Side-chain edits at the interface of a nanobody and an SCP2 domain-containing protein

The starting design is a 123-residue nanobody that sits against a largely helical surface of its target, an SCP2 domain-containing protein from Alcaligenaceae, using all three CDRs and one face of its framework.

Target sequence: MIDIQESLAQLPERFNKKLYFVQHAKRLNTRFLLVSGDASYRIQILEGKVAAVQTGPFIMGEWDFCIRADEDTWQIFWSPAPPPGYHDVMALSKARRMSIQGNIYPFMSNLLYFKELLSTVRHPGATK

Starting nanobody sequence: QVQLVESGGGLVQAGGSLRLSCAASESSFRFLWMGWFRQAPGPEREFVATIFDDGERTYYRNSVKGRFTISRDNAKNTVYLQMNNMKPEDTAVYYCAAYGESDGGGGDYTQYWGQGTQVTVSS

Computed backbone of the complex, before any changes:
């Protein structure tokens, strides 16, 4: 099992070195929540870089969208070899194990960016 | 190799309607979702709408909610976009998109794109 809070806090260091993704998303500015059971984390993207990661709870709802699942689902998602369908947010959303809520425009417009961003928690540099 | 082919674009007056269709070349290939993106003059392709393979769960860009309706015929592997009360800002090349497993298998997911169809809304 991973420490979700600690791993997400390392995103600025780990993800912002992935220059291909950062440079191709220079127009992406958004805040989103990652919700793991009762815990929530707000991740701010400025010009394609992870600028901040903050731990909830949040009283004022200042984010565009959220990706919600129980902790067990996130732990399987970030395991080294997830079962078929557990390695992808959209597949888990179809299975009703994750949900994507709110203004999903930034997420859907940048789907491969967010796939790489989230996979960075699993492995620095790439998804296998 | 799966290809997506759009049709139904054209010229419409503001307040009018158009219906876009997009069919996959292989009717048996299953996509998690199909949908539409658009590119106005400018650099970015923007999300418009998607529908999941259950035919029920849909997502829309906020500026088109209530005006556009996405629907899907799984037997024909075809997605439709009904665009009503169209505005000049809806003018764009509309691209069909789909999300599904890659052709090589292995359980990974990738995004497929059509070639686009022009939609022009005159004022």
């Amino acid at each position: 099992m991973i420490d979700i809070q600690e791993s997400l806090a390392q995103l600025p260091e780990r993800f912002n070195k992935k220059l291909y993704f950062v440079q191709h998303a220079k127009r992406l500015n958004t805040r989103f929540l990652l919700v793991s059971g009762d815990a929530s984390y707000r991740i701010q993207i400025l010009e394609g870089k992870v600028a901040a990661v903050q731990t909830g709870p949040f009283i004022m709802g200042e984010w565009d969208f959220c990706i919600r699942a129980d902790e067990d689902t996130w732990q399987i998602f970030w395991s080294p070899a997830p079962p078929p369908g557990y390695h992808d947010v959209m597949a888990l959303s179809k299975a009703r194990r994750m949900s994507i809520q709110g203004n999903i425009y930034p997420f859907m417009s940048n789907l491969l960016y967010f796939k790489e961003l989230l996979s960075t928690v699993r492995h620095p540099g790439a998804t296998k | 190799q799966v290809q997506l082919v759009e049709s139904g674009g054209g010229l419409v007056q503001a307040g009018g309607s158009l219906r876009l269709s997009c069919a996959a070349s292989e009717s048996s290939f299953r996509f998690l979702w199909m949908g539409w993106f658009r590119q106005a003059p400018g650099p970015e392709r923007e999300f418009v709408a998607t529908i999941f393979d259950d035919g029920e769960r849909t997502y829309y860009r906020n500026s088109v909610k209530g005006r556009f309706t996405i629907s899907r015929d799984n037997a024909k592997n075809t997605v439709y976009l009904q665009m009503n009360n169209m505005k000049p800002e809806d003018t764009a090349v509309y691209y069909c998109a789909a999300y599904g497993e890659s052709d090589g298998g292995g359980g990974d997911y990738t995004q497929y794109w059509g070639q686009g169809t022009q939609v022009t809304v005159s004022s």

Numbering runs sequentially along each chain and follows no antibody scheme. The binder's L32, W33, F47, F52 and Y99 cover a hydrophobic patch formed by the target's M90, A91, M108 and L111. Around it, the binder's E44, D53 and D108 form salt bridges with the target's R27, K94 and K115, respectively. Every structure and outcome described here is a computed prediction, and none comes from a laboratory measurement. Each mutant is compared with its parent, the best design up to that point.

The first mutant changes D to T at position 108 in CDR3, where the aspartate pairs with the target's K115. The edit is predicted to be very harmful, and no reliable binding pose emerges. Threonine is polar but uncharged, so the likely cost is the loss of a negative partner for the lysine.

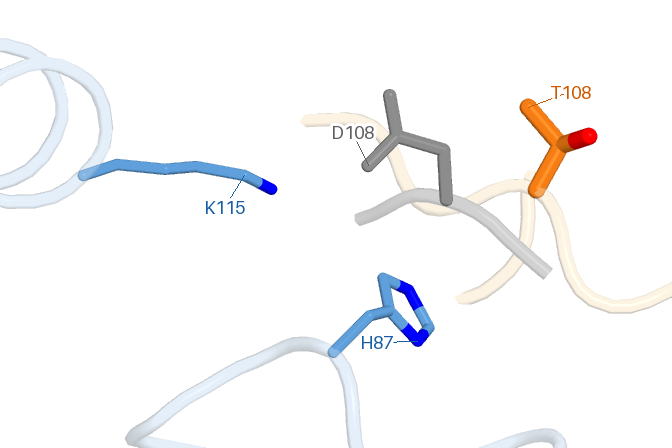
D to T at position 108 near the target's H87 and K115, with the mutant laid onto the parent's pose, the old side chain gray, the new one orange and target residues blue. Throughout, dashed lines are the polar contacts of just the one model drawn; the text follows the consensus of the predictions, so the two can differ.

Also in CDR3, Y99 hydrogen-bonds to the target's D88 and lies against its D88, M90 and L111. Changing Y to Q at position 99 is predicted to be strongly harmful, leaving the placement of the binder uncertain. Glutamine can form hydrogen bonds, but it probably lacks the reach and broad surface of the tyrosine.

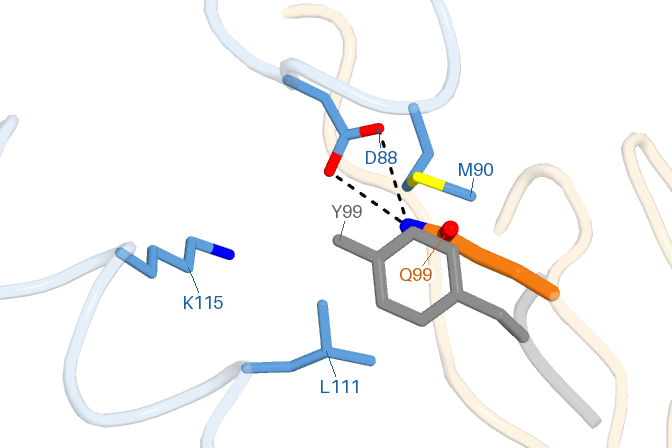
Y to Q at position 99, with the target's D88, M90, L111 and K115.

The next edit is T to F at position 50, a CDR2 residue that touches the target's M108. The prediction is again one of severe harm, with no dependable pose. Although phenylalanine often packs well with methionine, a ring may simply not fit in the space that threonine occupies.

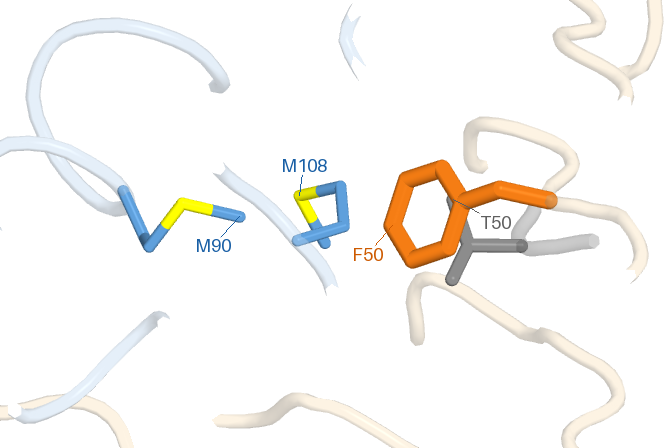
T to F at position 50, beside the target's M90 and M108.

Another mutant changes Y to M at position 99, replacing the ring that spans the target's D88, M90 and L111. It is predicted to be very harmful, and the complex is poorly defined. Methionine retains hydrophobic character, which suggests that this alone cannot replace a flat ring tipped with a hydroxyl.

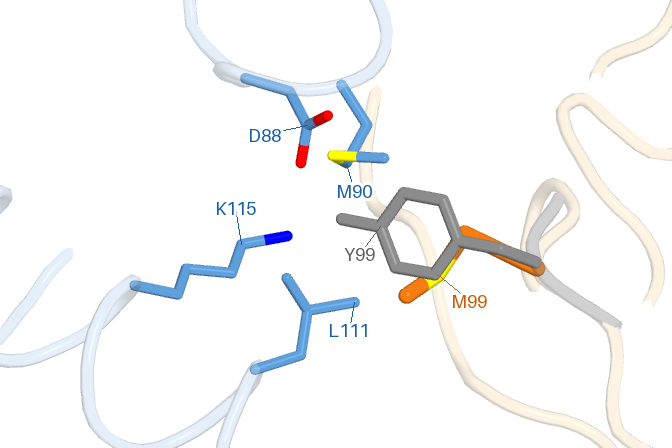
Y to M at position 99, laid onto the parent's pose near the target's D88, M90, L111 and K115.

Changing Y to P at position 99 removes the same tyrosine from those target residues and constrains the backbone. This edit is predicted to be harmful, though less so than glutamine or methionine, and it too gives no trustworthy pose. All three replacements lack the aromatic ring and its hydroxyl, a plausible common cause. Why proline costs less is unclear.

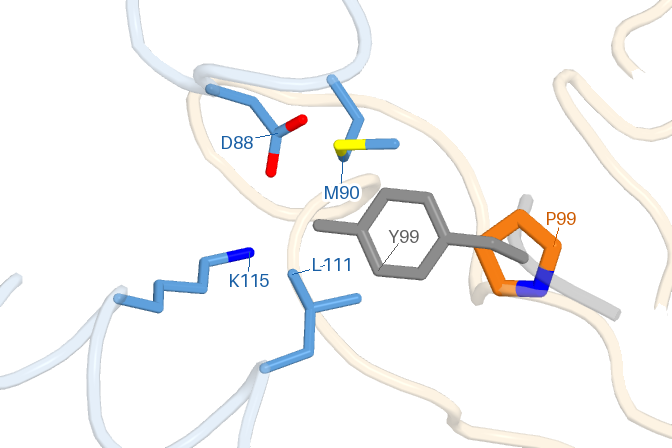
Y to P at position 99, laid onto the parent's pose near the target's D88, M90, L111 and K115.

In CDR2, F52 rests against the target's M90 and K94. The edit F to L at position 52 is predicted to be highly harmful, with the binder no longer placed convincingly. Leucine is smaller and not flat, so it may be unable to cover both the methionine and the lysine's hydrocarbon stem.

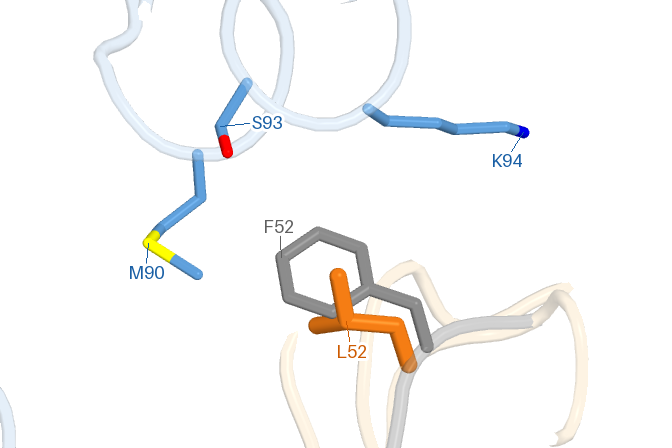
F to L at position 52, with the target's M90, S93 and K94.

The neighboring D53 touches the target's K94 and forms a salt bridge with it. Changing D to E at position 53 keeps the charge and adds one methylene group. Even this is predicted to be very harmful, and no clear pose results. The position of the carboxylate, or aspartate's effect on the loop's shape, apparently matters as well as the charge.

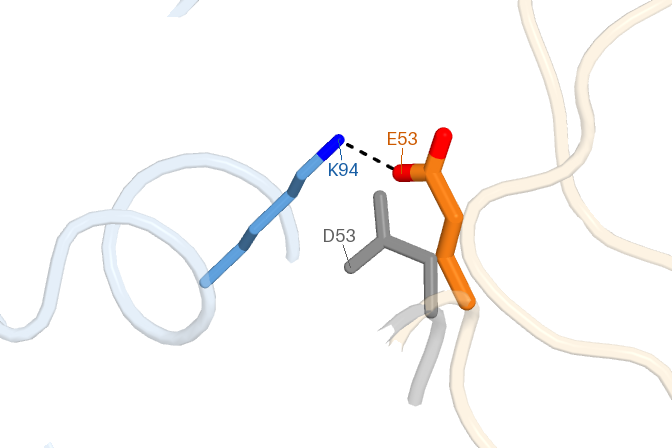
D to E at position 53, beside the target's K94.

The next mutant changes F to I at position 52, again replacing the ring that meets the target's M90 and K94. Isoleucine is predicted to be harmful, if less severely than leucine, and its pose is also uncertain. Together the two results suggest that this site prefers an aromatic face to a branched aliphatic group.

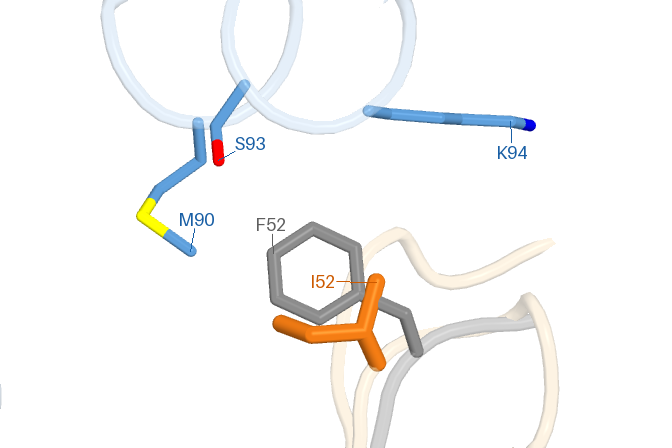
F to I at position 52, with the target's M90, S93 and K94.

Near the end of CDR3, the binder's Q111 only grazes the target's L111 and L112. Changing Q to M at position 111 is predicted to be very helpful, and this mutant becomes the parent. The methionine packs against the target's L112. Elsewhere, the binder's Y59 gains a hydrogen bond to the target's S93, while the binder's F37 loses contact with the target's M108. The likely benefit is that a nonpolar side chain of similar length suits a leucine surface better than an amide does.

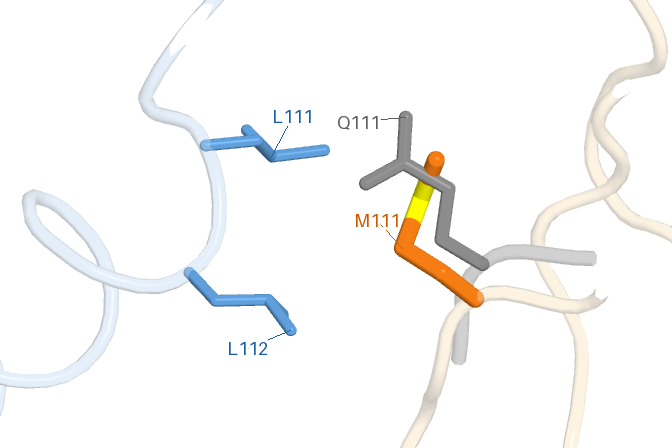
Q to M at position 111, with the target's L111 and L112.

The binder's R57, in CDR2, hydrogen-bonds to the backbone of the target's S93 and K94 and lies against its K94 and R96, bringing two positively charged arginines close together. The edit R to G at position 57 is predicted to be helpful and is carried forward. Glycine makes no lasting contact with the target, while the binder's D108 gains a hydrogen bond to the target's H87. Relief of charge repulsion may outweigh the lost hydrogen bonds, although added loop flexibility could also contribute.

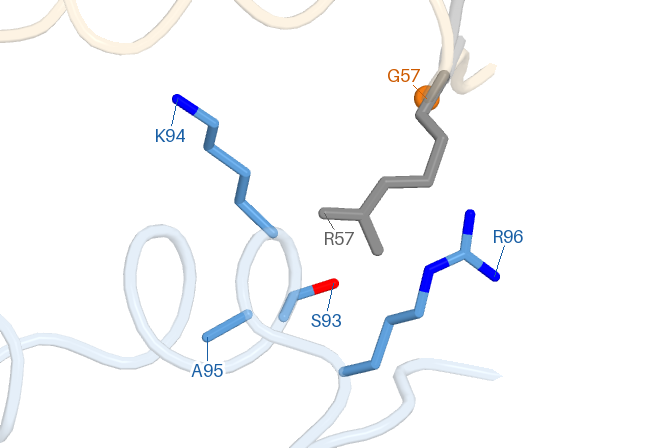
R to G at position 57, near the target's S93, K94, A95 and R96.

The following edit, M to V at position 111, shortens the side chain that meets the target's L112. It is predicted to be strongly harmful. Valine only brushes the target's M108 and L111, and the binder shifts. Its F37 and R45 now touch the target's Y105, and its F47 forms a backbone hydrogen bond to N103. Meanwhile, its W33 leaves the target's L111, and its P43 and E44 leave R27. Position 111 thus seems to need reach as well as hydrophobicity.

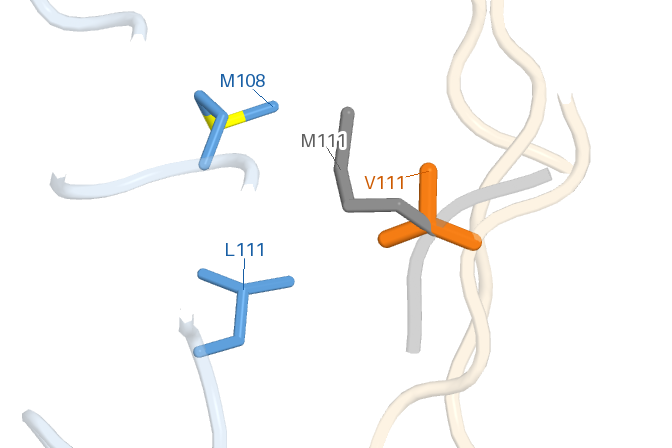
M to V at position 111 near the target's M108 and L111, with the parent binder laid onto the new pose.

One mutant combines W to F at position 33 in CDR1 with Y to F at position 59 in CDR2. In the parent, W33 touches the target's M90, M108 and L111, while Y59 touches its M90 and I104 and hydrogen-bonds to its S93. The pair is predicted to be helpful, and both edits enter the parent. Each phenylalanine keeps its predecessor's packing partners, but the bond to S93 is gone. Smaller, wholly nonpolar rings may fit this patch better, though the contacts do not explain the gain and neither edit can be credited alone.

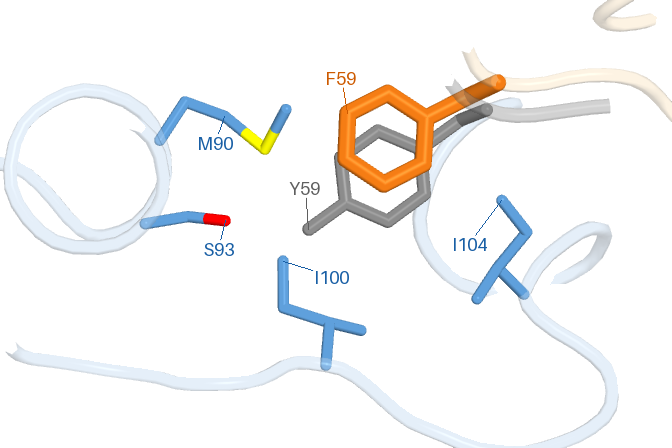
Y to F at position 59, with the target's M90, S93, I100 and I104.

The binder's Y109, in CDR3, lies against the target's H87 and D88. Changing Y to V at position 109 is predicted to be harmful. Valine touches the same residues, but the binder's Y99 loses a hydrogen bond that it makes to the target's K115 in the parent, and the binder's D108 moves away from the like charge of the target's D88. The larger ring may help hold CDR3 in a favorable arrangement.

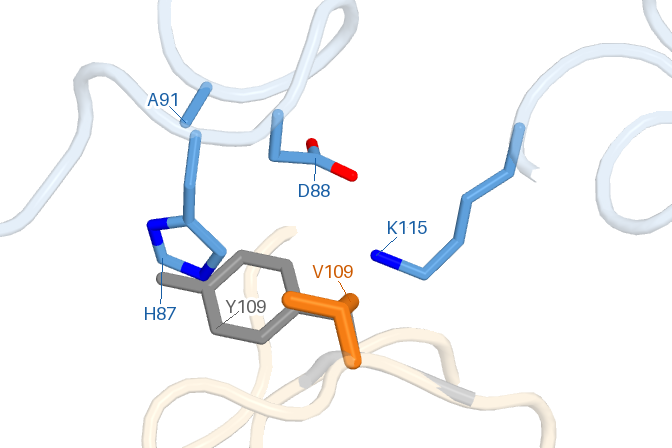
Y to V at position 109, with the target's H87, D88, A91 and K115.

In CDR1, L32 contacts the target's M90, A91 and K94. The edit L to V at position 32 is predicted to be harmless but brings no clear gain, so the parent keeps leucine. Valine retains M90 and A91 and gives up K94, and the binder's D108 again moves away from the target's D88. A smaller aliphatic group appears sufficient here.

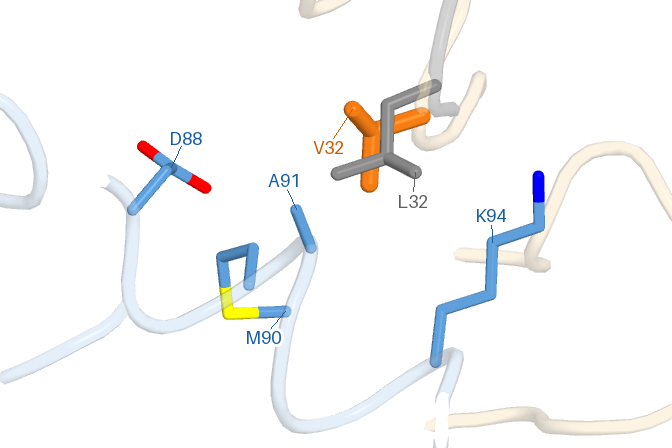
L to V at position 32, with the target's D88, M90, A91 and K94.

Another double mutant changes F to L at position 33 and F to L at position 52. The first ring covers the target's M90, M108 and L111, and the second its M90 and K94. Together the edits are predicted to be harmful. The binder's L33 reaches only M90, and its L52 only K94. Its F37 picks up the target's S109, and its T50 and F59 the target's M108, but hydrogen bonds from its F47 to S109 and its Y99 to K115 disappear. Reduced coverage of the hydrophobic patch is a likely cause. Leucine at 52 is also unfavorable alone in the starting design, so the share due to position 33 is unknown.

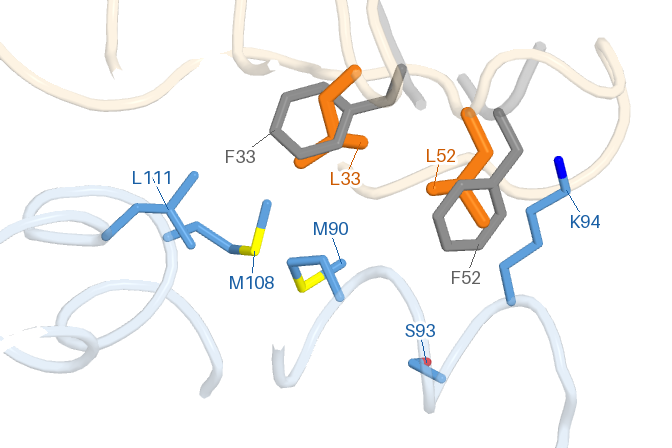
F to L at positions 33 and 52, with the target's M90, S93, K94, M108 and L111.

Changing F to Y at position 52 adds a hydroxyl to the ring lying on the target's M90 and K94. The prediction is that this edit is harmless, with essentially no change, and it is not adopted. Tyrosine preserves the packing and hydrogen-bonds to the target's S93 and to the backbone of M90 and K94. The ring seems to be what matters, and the new bonds may only repay the cost of removing water from the hydroxyl.

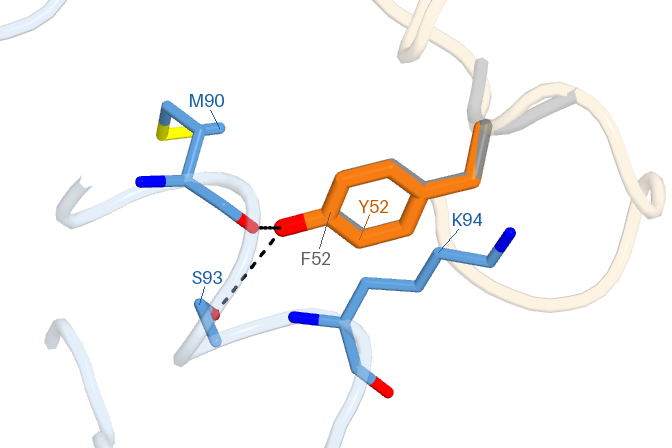
F to Y at position 52, with the target's M90, S93 and K94.

The edit L to F at position 32 enlarges the side chain that meets the target's M90, A91 and K94. It is predicted to be very harmful. The new ring finds no stable contact with the target. The binder's F33 trades the target's M108 and L111 for K94, and its F47 loses I104, while its T50 gains contact with M108 and its D53 packs against K94. Since leucine and valine are both tolerated, the ring is probably too bulky and disturbs its neighbors' packing.

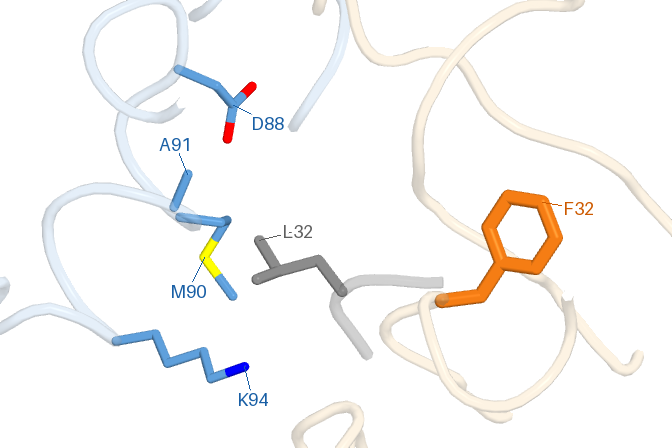
L to F at position 32, with the target's D88, M90, A91 and K94.

The best design overall carries Q to M at position 111, R to G at position 57, W to F at position 33 and Y to F at position 59. It is predicted to be a large improvement on the start, with a confidently modelled interface.

Final nanobody sequence: QVQLVESGGGLVQAGGSLRLSCAASESSFRFLFMGWFRQAPGPEREFVATIFDDGEGTFYRNSVKGRFTISRDNAKNTVYLQMNNMKPEDTAVYYCAAYGESDGGGGDYTMYWGQGTQVTVSS

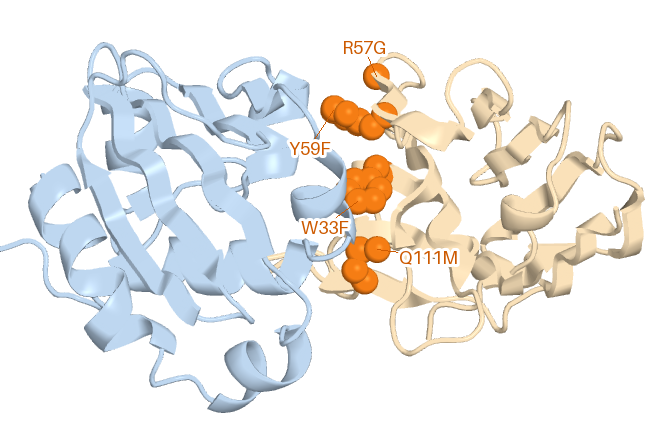
The whole final complex, with the target pale blue, the binder pale orange and the side chains that differ from the start as orange spheres.

For this target, the predictions favor aromatic coverage of the patch formed by its M90, I104, M108 and L111. The binder supplies this with phenylalanine at 33, 47 and 59, phenylalanine or tyrosine at 52, and tyrosine at 99, which also hydrogen-bonds to the target's D88 and K115. They favor a long nonpolar side chain at binder position 111 to reach the target's L112, a modest aliphatic one at 32, and tyrosine over valine at 109. At the rim, they favor aspartates at binder positions 53 and 108, facing the target's K94 and K115, and glycine over arginine at 57, near the target's R96. The framework contacts with the target's R27 and Y105 persist, but the residues making them are untested. The changes to avoid, on these predictions, are adding a bulky ring at 32 or 50, removing the ring at 52, 99 or 109, shortening 111, lengthening the acid at 53 and neutralizing the one at 108.